# Nanobody replacements against an Actinomycetes helix-turn-helix protein

The target is a helix-turn-helix domain-containing protein from Actinomycetes.

Target sequence, possibly a single domain: MMSSTLAEALVLRLLQPGGQLTDRQVADGTGLSLRRTRRALRSLHHIGFLRQPPHRQAWELSLSGHAYTKTPTGQAMLDVPRSEITT

Starting nanobody, numbered sequentially along the chain: QVQLVETGGGLVQPGGSLRLSCAASGFTFSYFVMGWARQVPGKGLEWVSYISLGGNAYYQSSVKGRFTISRDNAKSTVYLQMNSLKPEDTAVYYCARITLRGLILGLSEDTAYWGQGTQVTVSS

Backbone model:
């Protein structure tokens, strides 16, 4: 099954402030299952929006990922219902 | 398993209105950005409108102010209200389940899942 747009959007929103998070930390922060989290991370990594820092099992937004979040289409992508956002 | 079924096309005079509907099944509708594209005779596929997960609408400049996209997540349906129709709006209109790649790269066969399409003809 392909990653859903919602799952990808939630991961981007979580990583947008910065920082480096493991698969499990991303799952905890988004409220997604670990399986859905990994599919979304793989999808975002494939298109170049994520990177993994050396010597770490963690994810962060790439420069391209950060740039995308500031575009009109990126802002539309990040526009999710508040009910889907974990606080 | 994924199914998108467009209805509401037809023949109208310039200045007329049509409302397109797209019934979706086989996936969790609320998880996806949805939209409309059109195939104009002799031209390529072009996007028309999309609606975000949060319900905000985005439009190609040529239709902005005349077309309105909306979604009903409870009915797994996306709509396109088309007003003030012009002959250049003549096309096959496709409902689309849009991927992240489609939002970045534009519309093609591998950046969205498409319905069968519905013909809209605007002619005197």
């Amino acid at each position: 099954m392909m990653s859903s747009t919602l799952a990808e959007a939630l991961v981007l929103r979580l990583l947008q402030p910065g920082g480096q998070l493991t698969d499990r930390q991303v799952a905890d922060g988004t409220g997604l299952s670990l399986r859905r989290t990994r599919r979304a991370l793989r999808s975002l990594h494939h298109i170049g929006f994520l990177r993994q820092p050396p010597h770490r099992q963690a994810w962060e937004l790439s420069l391209s990922g950060h740039a995308y979040t500031k575009t009109p289409t990126g802002q539309a992508m990040l526009d999710v219902p508040r009910s889907e956002i974990t606080t | 398993q994924v199914q998108l079924v467009e209805t509401g096309g037809g023949l109208v005079q310039p200045g007329g209105s049509l409302r397109l509907s797209c019934a979706a099944s086989g996936f969790t509708f609320s998880y996806f950005v949805m939209g409309w594209a059109r195939q104009v005779p002799g031209k390529g596929l072009e996007w028309v409108s999309y609606i975000s997960l949060g319900g905000n609408a985005y439009y190609q400049s040529s239709v902005k102010g005349r077309f309105t996209i909306s979604r009903d997540n409870a009915k797994s349906t996306v709509y396109l209200q088309m007003n003030s129709l012009k002959p250049e709006d003549t096309a096959v209109y496709y409902c689309a389940r849009i991927t992240l790649r489609g939002l970045i790269l534009g519309l093609s066969e591998d950046t969205a899942y498409w319905g069968q399409g519905t013909q809209v003809t605007v002619s005197s």

All structures and binding effects described here are inferred by computation rather than measured.

## Y to E at position 31

Replacing Y with E at position 31, in CDR1, gives a design superior to the start by the score. Y31 rests against target S4, L6 and R36. E31 keeps the backbone hydrogen bonds to target T5 and L6, and adds a hydrogen bond to S4 and a salt bridge to R36. Charge pairing probably outweighs the loss of binder L100's contact with target L44 and binder L103's with target M77. E31 is carried forward.

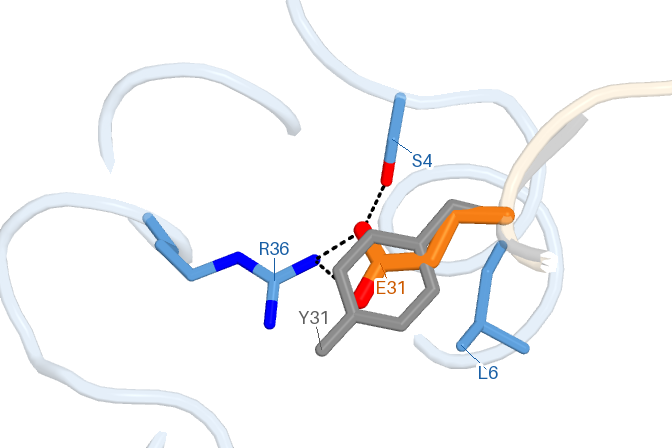
Y (gray) to E (orange) at position 31, with target S4, L6 and R36 in blue. In every panel, a dashed line is a polar contact in that particular model; the text follows the consensus of the predictions, so the two can differ.

## E to Y at position 31, R to L at position 101

Restoring Y at position 31 while changing R to L at position 101, in CDR3, makes binding less likely, by the model. Y31 offers target R36 a hydrogen bond in place of the salt bridge. Binder R101 grazes target H46 and I47, whereas L101 makes no lasting contact. Either replacement could be responsible, and neither is kept.

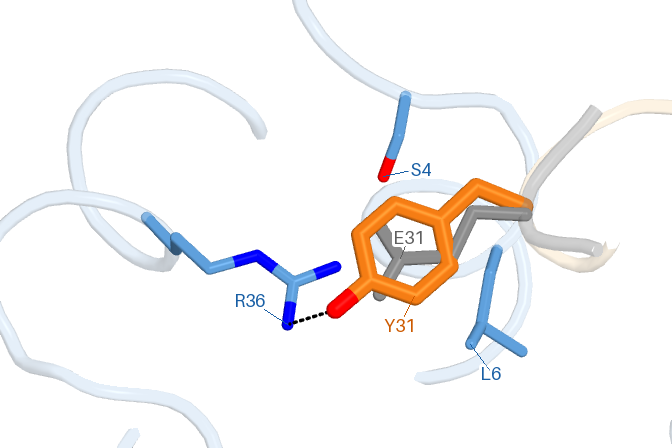
E to Y at position 31, beside target S4, L6 and R36.

## L to Y at position 103

L to Y at position 103, in CDR3, is far inferior by the score to the best design so far. L103 lies against target T73, but with tyrosine the binder cannot be placed reliably. The larger ring may not fit, and L103 stays.

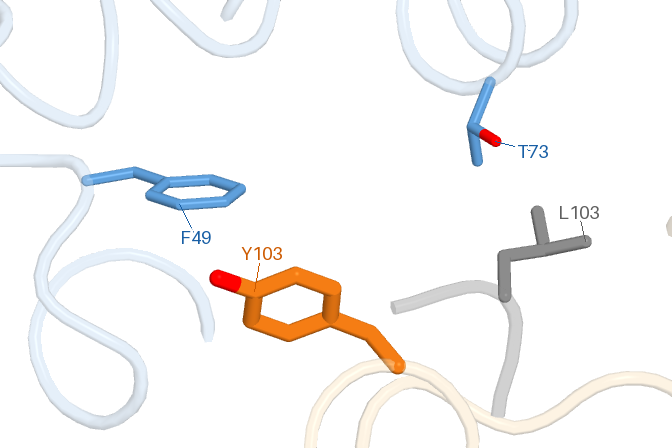
L to Y at position 103, overlaid on the earlier pose, with target F49 and T73.

## F to K at position 32, I to Y at position 98

With F to K at position 32 and I to Y at position 98, the model finds binding much less likely. F32, in CDR1, contacts target S4, and I98, in CDR3, brushes target T5. The new complex is too uncertain to interpret, and both replacements are dropped.

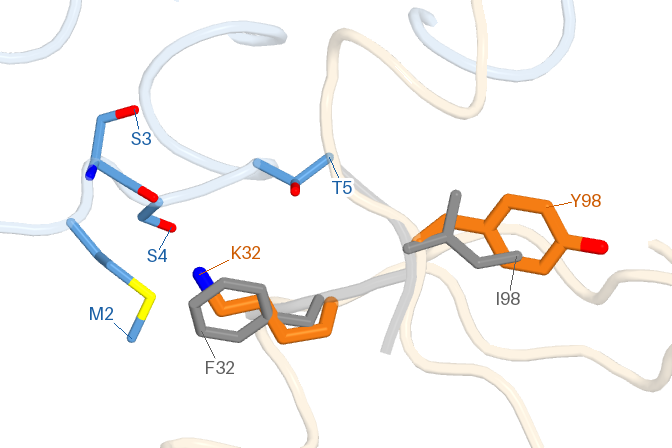
F to K at position 32 and I to Y at position 98, with target M2 through T5.

## E to A at position 31, Y to W at position 58

Pairing E to A at position 31 with Y to W at position 58 is far inferior by the score. Alanine cannot form the salt bridge to target R36, and tryptophan adds bulk where CDR2's Y58 meets target A76. Either could explain why no dependable pose emerges. E31 and Y58 remain.

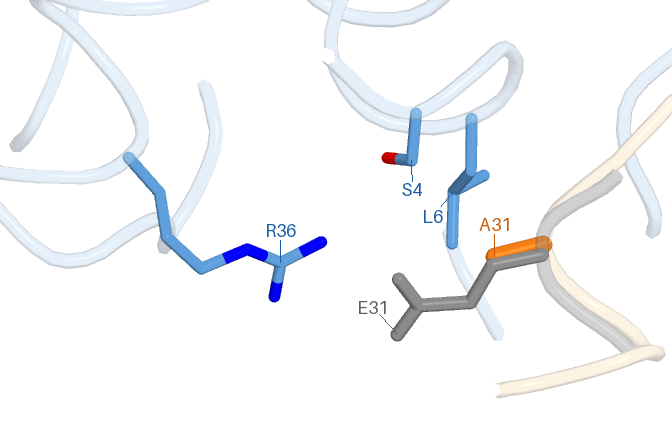
E to A at position 31, near target S4, L6 and R36.

## V to E at position 33

By the model, V to E at position 33, in CDR1, leaves the design far less likely to bind. V33 sits against target T5, while the variant has no clear placement. Burying a charge here may be costly, and valine is retained.

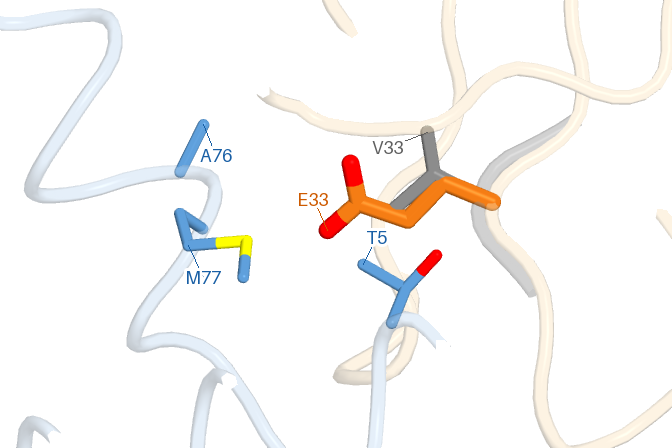
V to E at position 33, superimposed on the earlier pose, with target T5, A76 and M77.

## F to T at position 32

F to T at position 32 is much inferior by the score and is discarded. F32 covers target S4, and with threonine the binding geometry is unresolved, suggesting that a small polar side chain supplies too little surface.

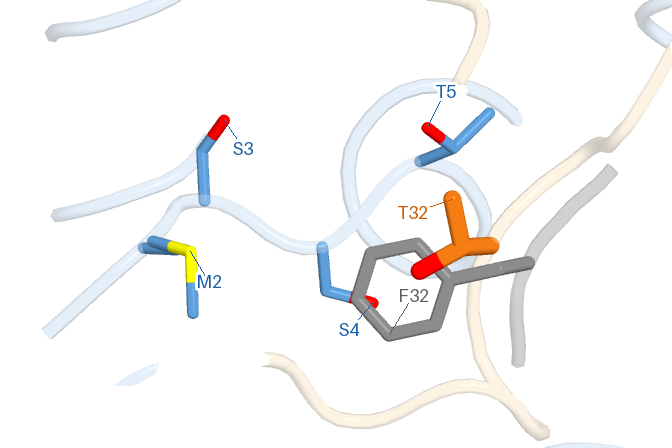
F to T at position 32, alongside target M2 through T5.

## F to W at position 32

F to W at position 32 makes the design more likely to bind, by the model. Where phenylalanine reaches only target S4, tryptophan spans M2, S3 and S4, so its broader ring seems to suit the target's N-terminus. Binder V33 gains a backbone hydrogen bond to target T5 and binder L103 regains target M77, although binder E31 loses its packing against target S4. W32 is adopted.

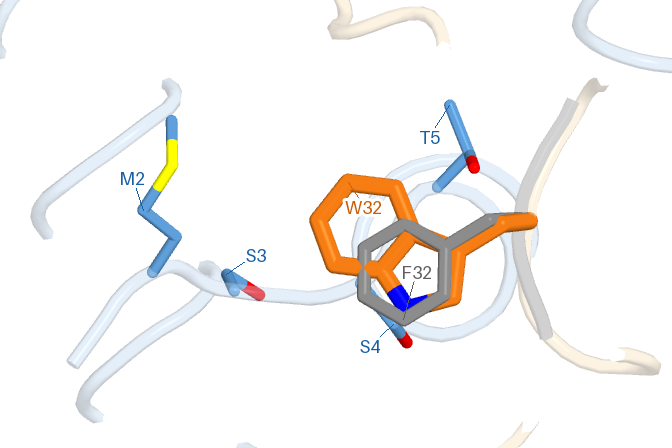
F to W at position 32, alongside target M2 through T5.

## E to Y at position 31

On its own, E to Y at position 31 is inferior by the score. Tyrosine lies against target S4, L6 and R36 and hydrogen-bonds to R36, but the salt bridge and the hydrogen bond to S4 disappear, as does binder L103's contact with target M77. A neutral ring appears to be a poorer partner for arginine, and E31 stays.

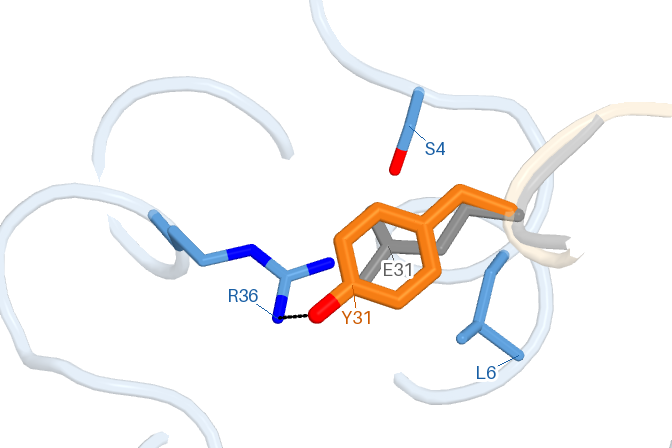
E to Y at position 31, with target S4, L6 and R36.

## R to L at position 101

Binding becomes far less likely, by the model, with R to L at position 101 alone. Both side chains only skim target I47, so the contacts do not explain the drop. The best design so far is unchanged.

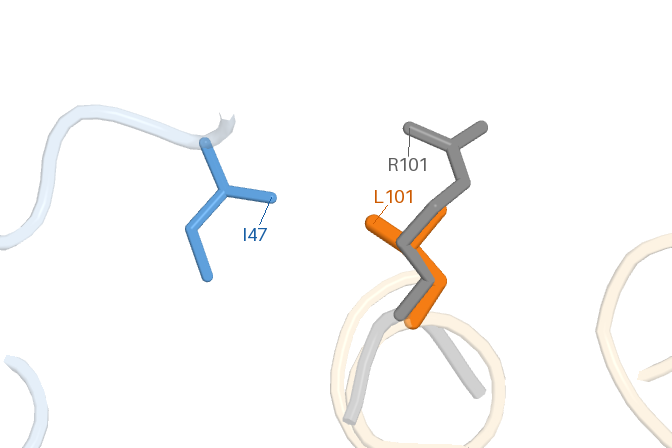
R to L at position 101, near target I47.

## G to F at position 54

G to F at position 54, in CDR2, yields a far inferior design by the score. G54 forms a backbone-to-backbone hydrogen bond with target D79, and the variant finds no convincing pose. That close approach may leave no room for a ring. Glycine remains.

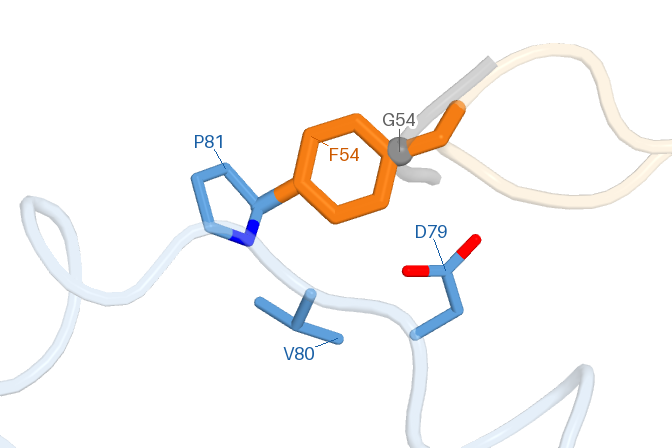
G to F at position 54, with target D79, V80 and P81.

## I to Y at position 104

The model rates I to Y at position 104, in CDR3, much less likely to bind. Both residues contact target F49 and Y68, so the partners give no explanation, though shape may matter. I104 is kept.

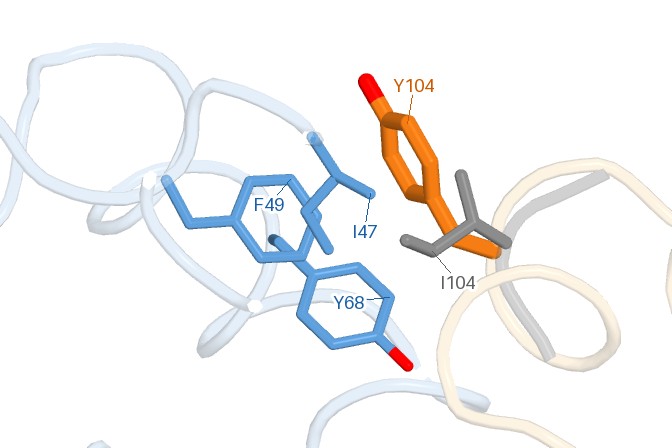
I to Y at position 104, with target I47, F49 and Y68.

## S to R at position 30

S to R at position 30, in CDR1, is superior by the score. Serine has no stable target contact, while the long, positive arginine reaches target E84. This added salt bridge plausibly explains the gain, and R30 joins E31 and W32 in the best design so far.

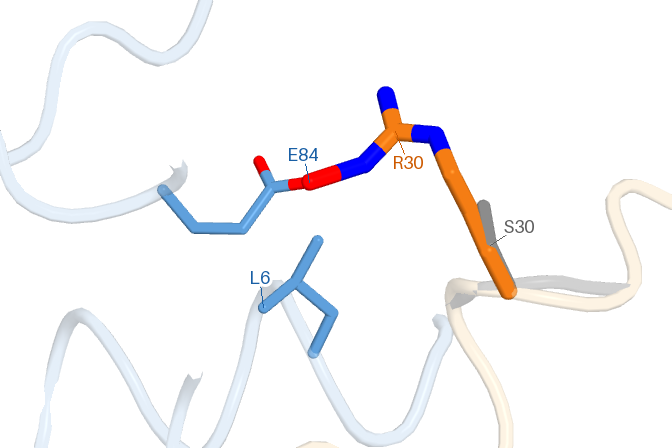
S to R at position 30, with target L6 and E84.

## E to Y at position 31, beside R30

With binder R30 present, E to Y at position 31 lowers the modelled likelihood of binding. The backbone bonds to target T5 and L6 survive, but packing replaces the hydrogen bond to S4 and the salt bridge to R36. This again points to the value of the negative charge, and E31 is retained.

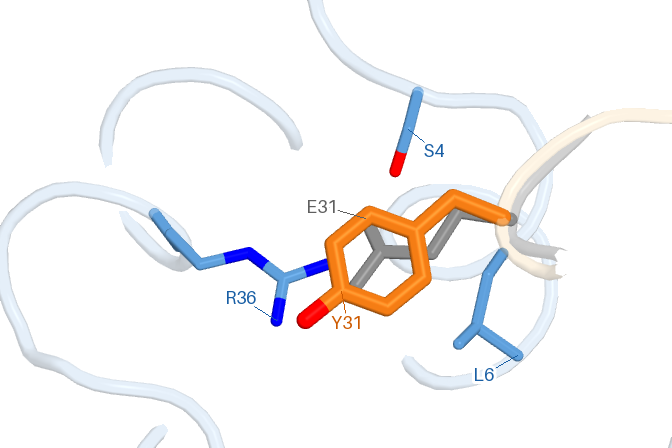
E to Y at position 31, facing target S4, L6 and R36.

## V to I at position 33, R to L at position 101

Together, V to I at position 33 and R to L at position 101 are superior by the score. I33 keeps valine's contacts with target T5 and also reaches the nonpolar M77. L101, like R101, only grazes target I47. Binder N56 and L100 lose packing against target D79 and E8, respectively.

The added hydrophobic contact may help, particularly as L101 alone fares badly in an earlier design, but no design isolates I33's effect. Both replacements are carried forward.

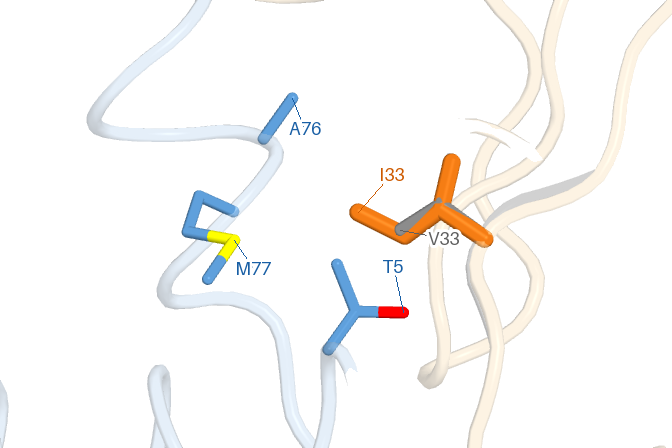
V to I at position 33, with target T5, A76 and M77.

## S to E at position 52

After S to E at position 52, in CDR2, the design is far less likely to bind, by the model. S52 nestles against target D79 and hydrogen-bonds to it, whereas the variant cannot be positioned with confidence. A longer, negative side chain probably crowds and repels the aspartate. S52 stays.

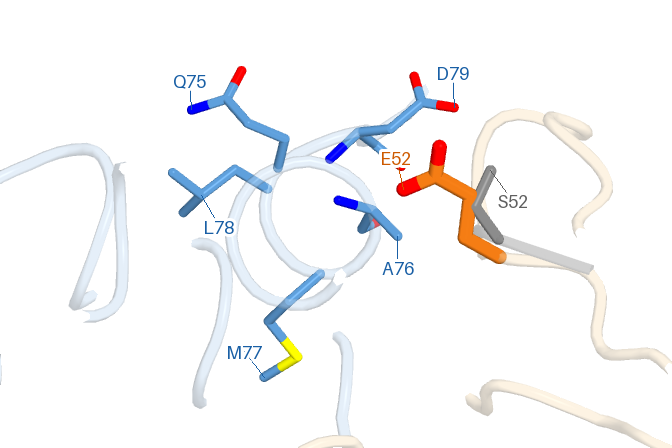
S to E at position 52, laid over the earlier pose, with target Q75 through D79.

## W to F at position 32

Reverting W to F at position 32 is inferior by the score. The smaller ring keeps target S4 but loses M2 and S3, and binder I33 loses its backbone bond to target T5. New packing of binder E31 on target S4 and binder L53 on target T5 apparently fails to compensate, so W32 remains.

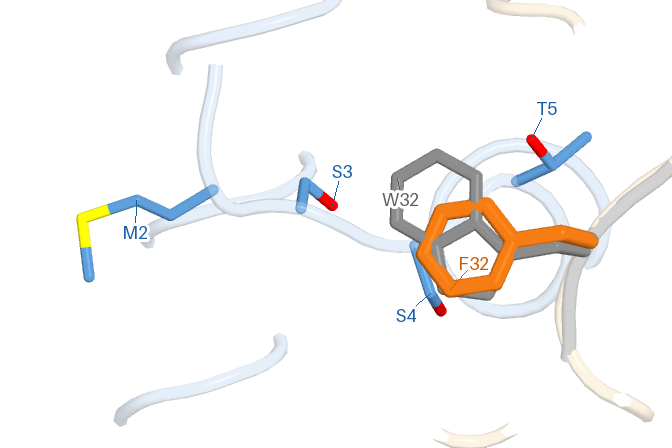
W to F at position 32, alongside target M2 through T5.

## I to H at position 33

I to H at position 33 makes binding much less likely, by the model. Histidine preserves the contacts with target T5 but not M77, and binder Y50 loses target A76. A polar ring seems poorly matched to this nonpolar patch, and I33 is kept.

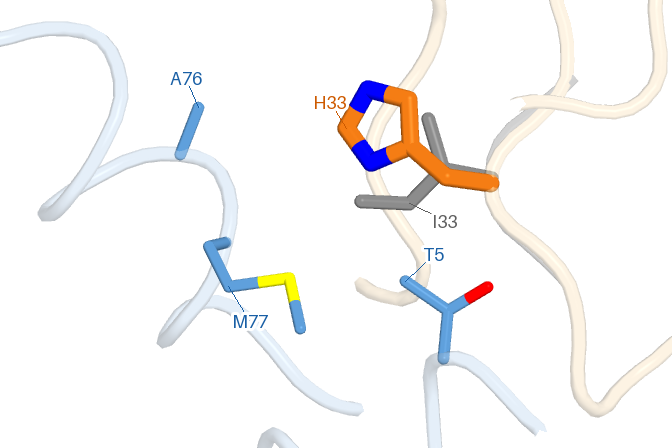
I to H at position 33, with target T5, A76 and M77.

## L to V at position 101, I to F at position 104

Combining L to V at position 101 with I to F at position 104 is far inferior by the score. V101 settles against target I47, which L101 only brushes, and F104 retains target F49 and Y68. These contacts do not account for the result, and neither replacement is adopted.

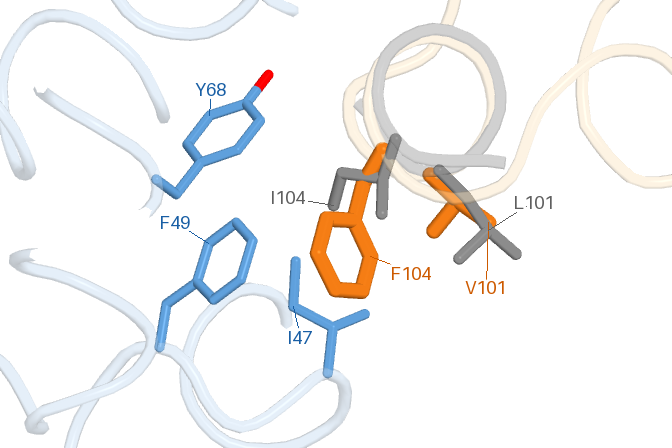
L to V at position 101 and I to F at position 104, with target I47, F49 and Y68.

## The best design and what the predictions favor

The best design overall carries R30, E31, W32, I33 and L101. It is far superior to the start by the score, with a confidently predicted interface.

Final sequence: QVQLVETGGGLVQPGGSLRLSCAASGFTFREWIMGWARQVPGKGLEWVSYISLGGNAYYQSSVKGRFTISRDNAKSTVYLQMNSLKPEDTAVYYCARITLLGLILGLSEDTAYWGQGTQVTVSS

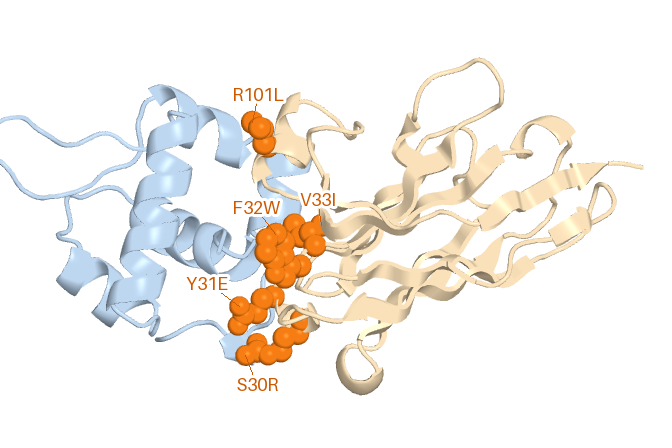
The final complex, with the target pale blue, the binder pale orange and side chains differing from the start as orange spheres.

In the binder's CDR1, the predictions favor complementary charges: positive R30 for target E84 and negative E31 for target R36. They also favor the broad aromatic W32 over target M2 through S4, and an aliphatic residue at position 33 beside target T5 and M77.

In CDR2, they favor keeping S52 and G54 small where, with N56, they hydrogen-bond to target D79. In CDR3, aliphatic L100, L103 and I104 cover the target patch of I47, F49, Y68 and M77. Binder N56 and L100 are never varied, and L101 is favored only in combination with I33.

By the model, the binder replacements to avoid are tyrosine at 31, smaller residues at 32, glutamate or histidine at 33, an acid at 52, and aromatic rings at 54, 103 or 104.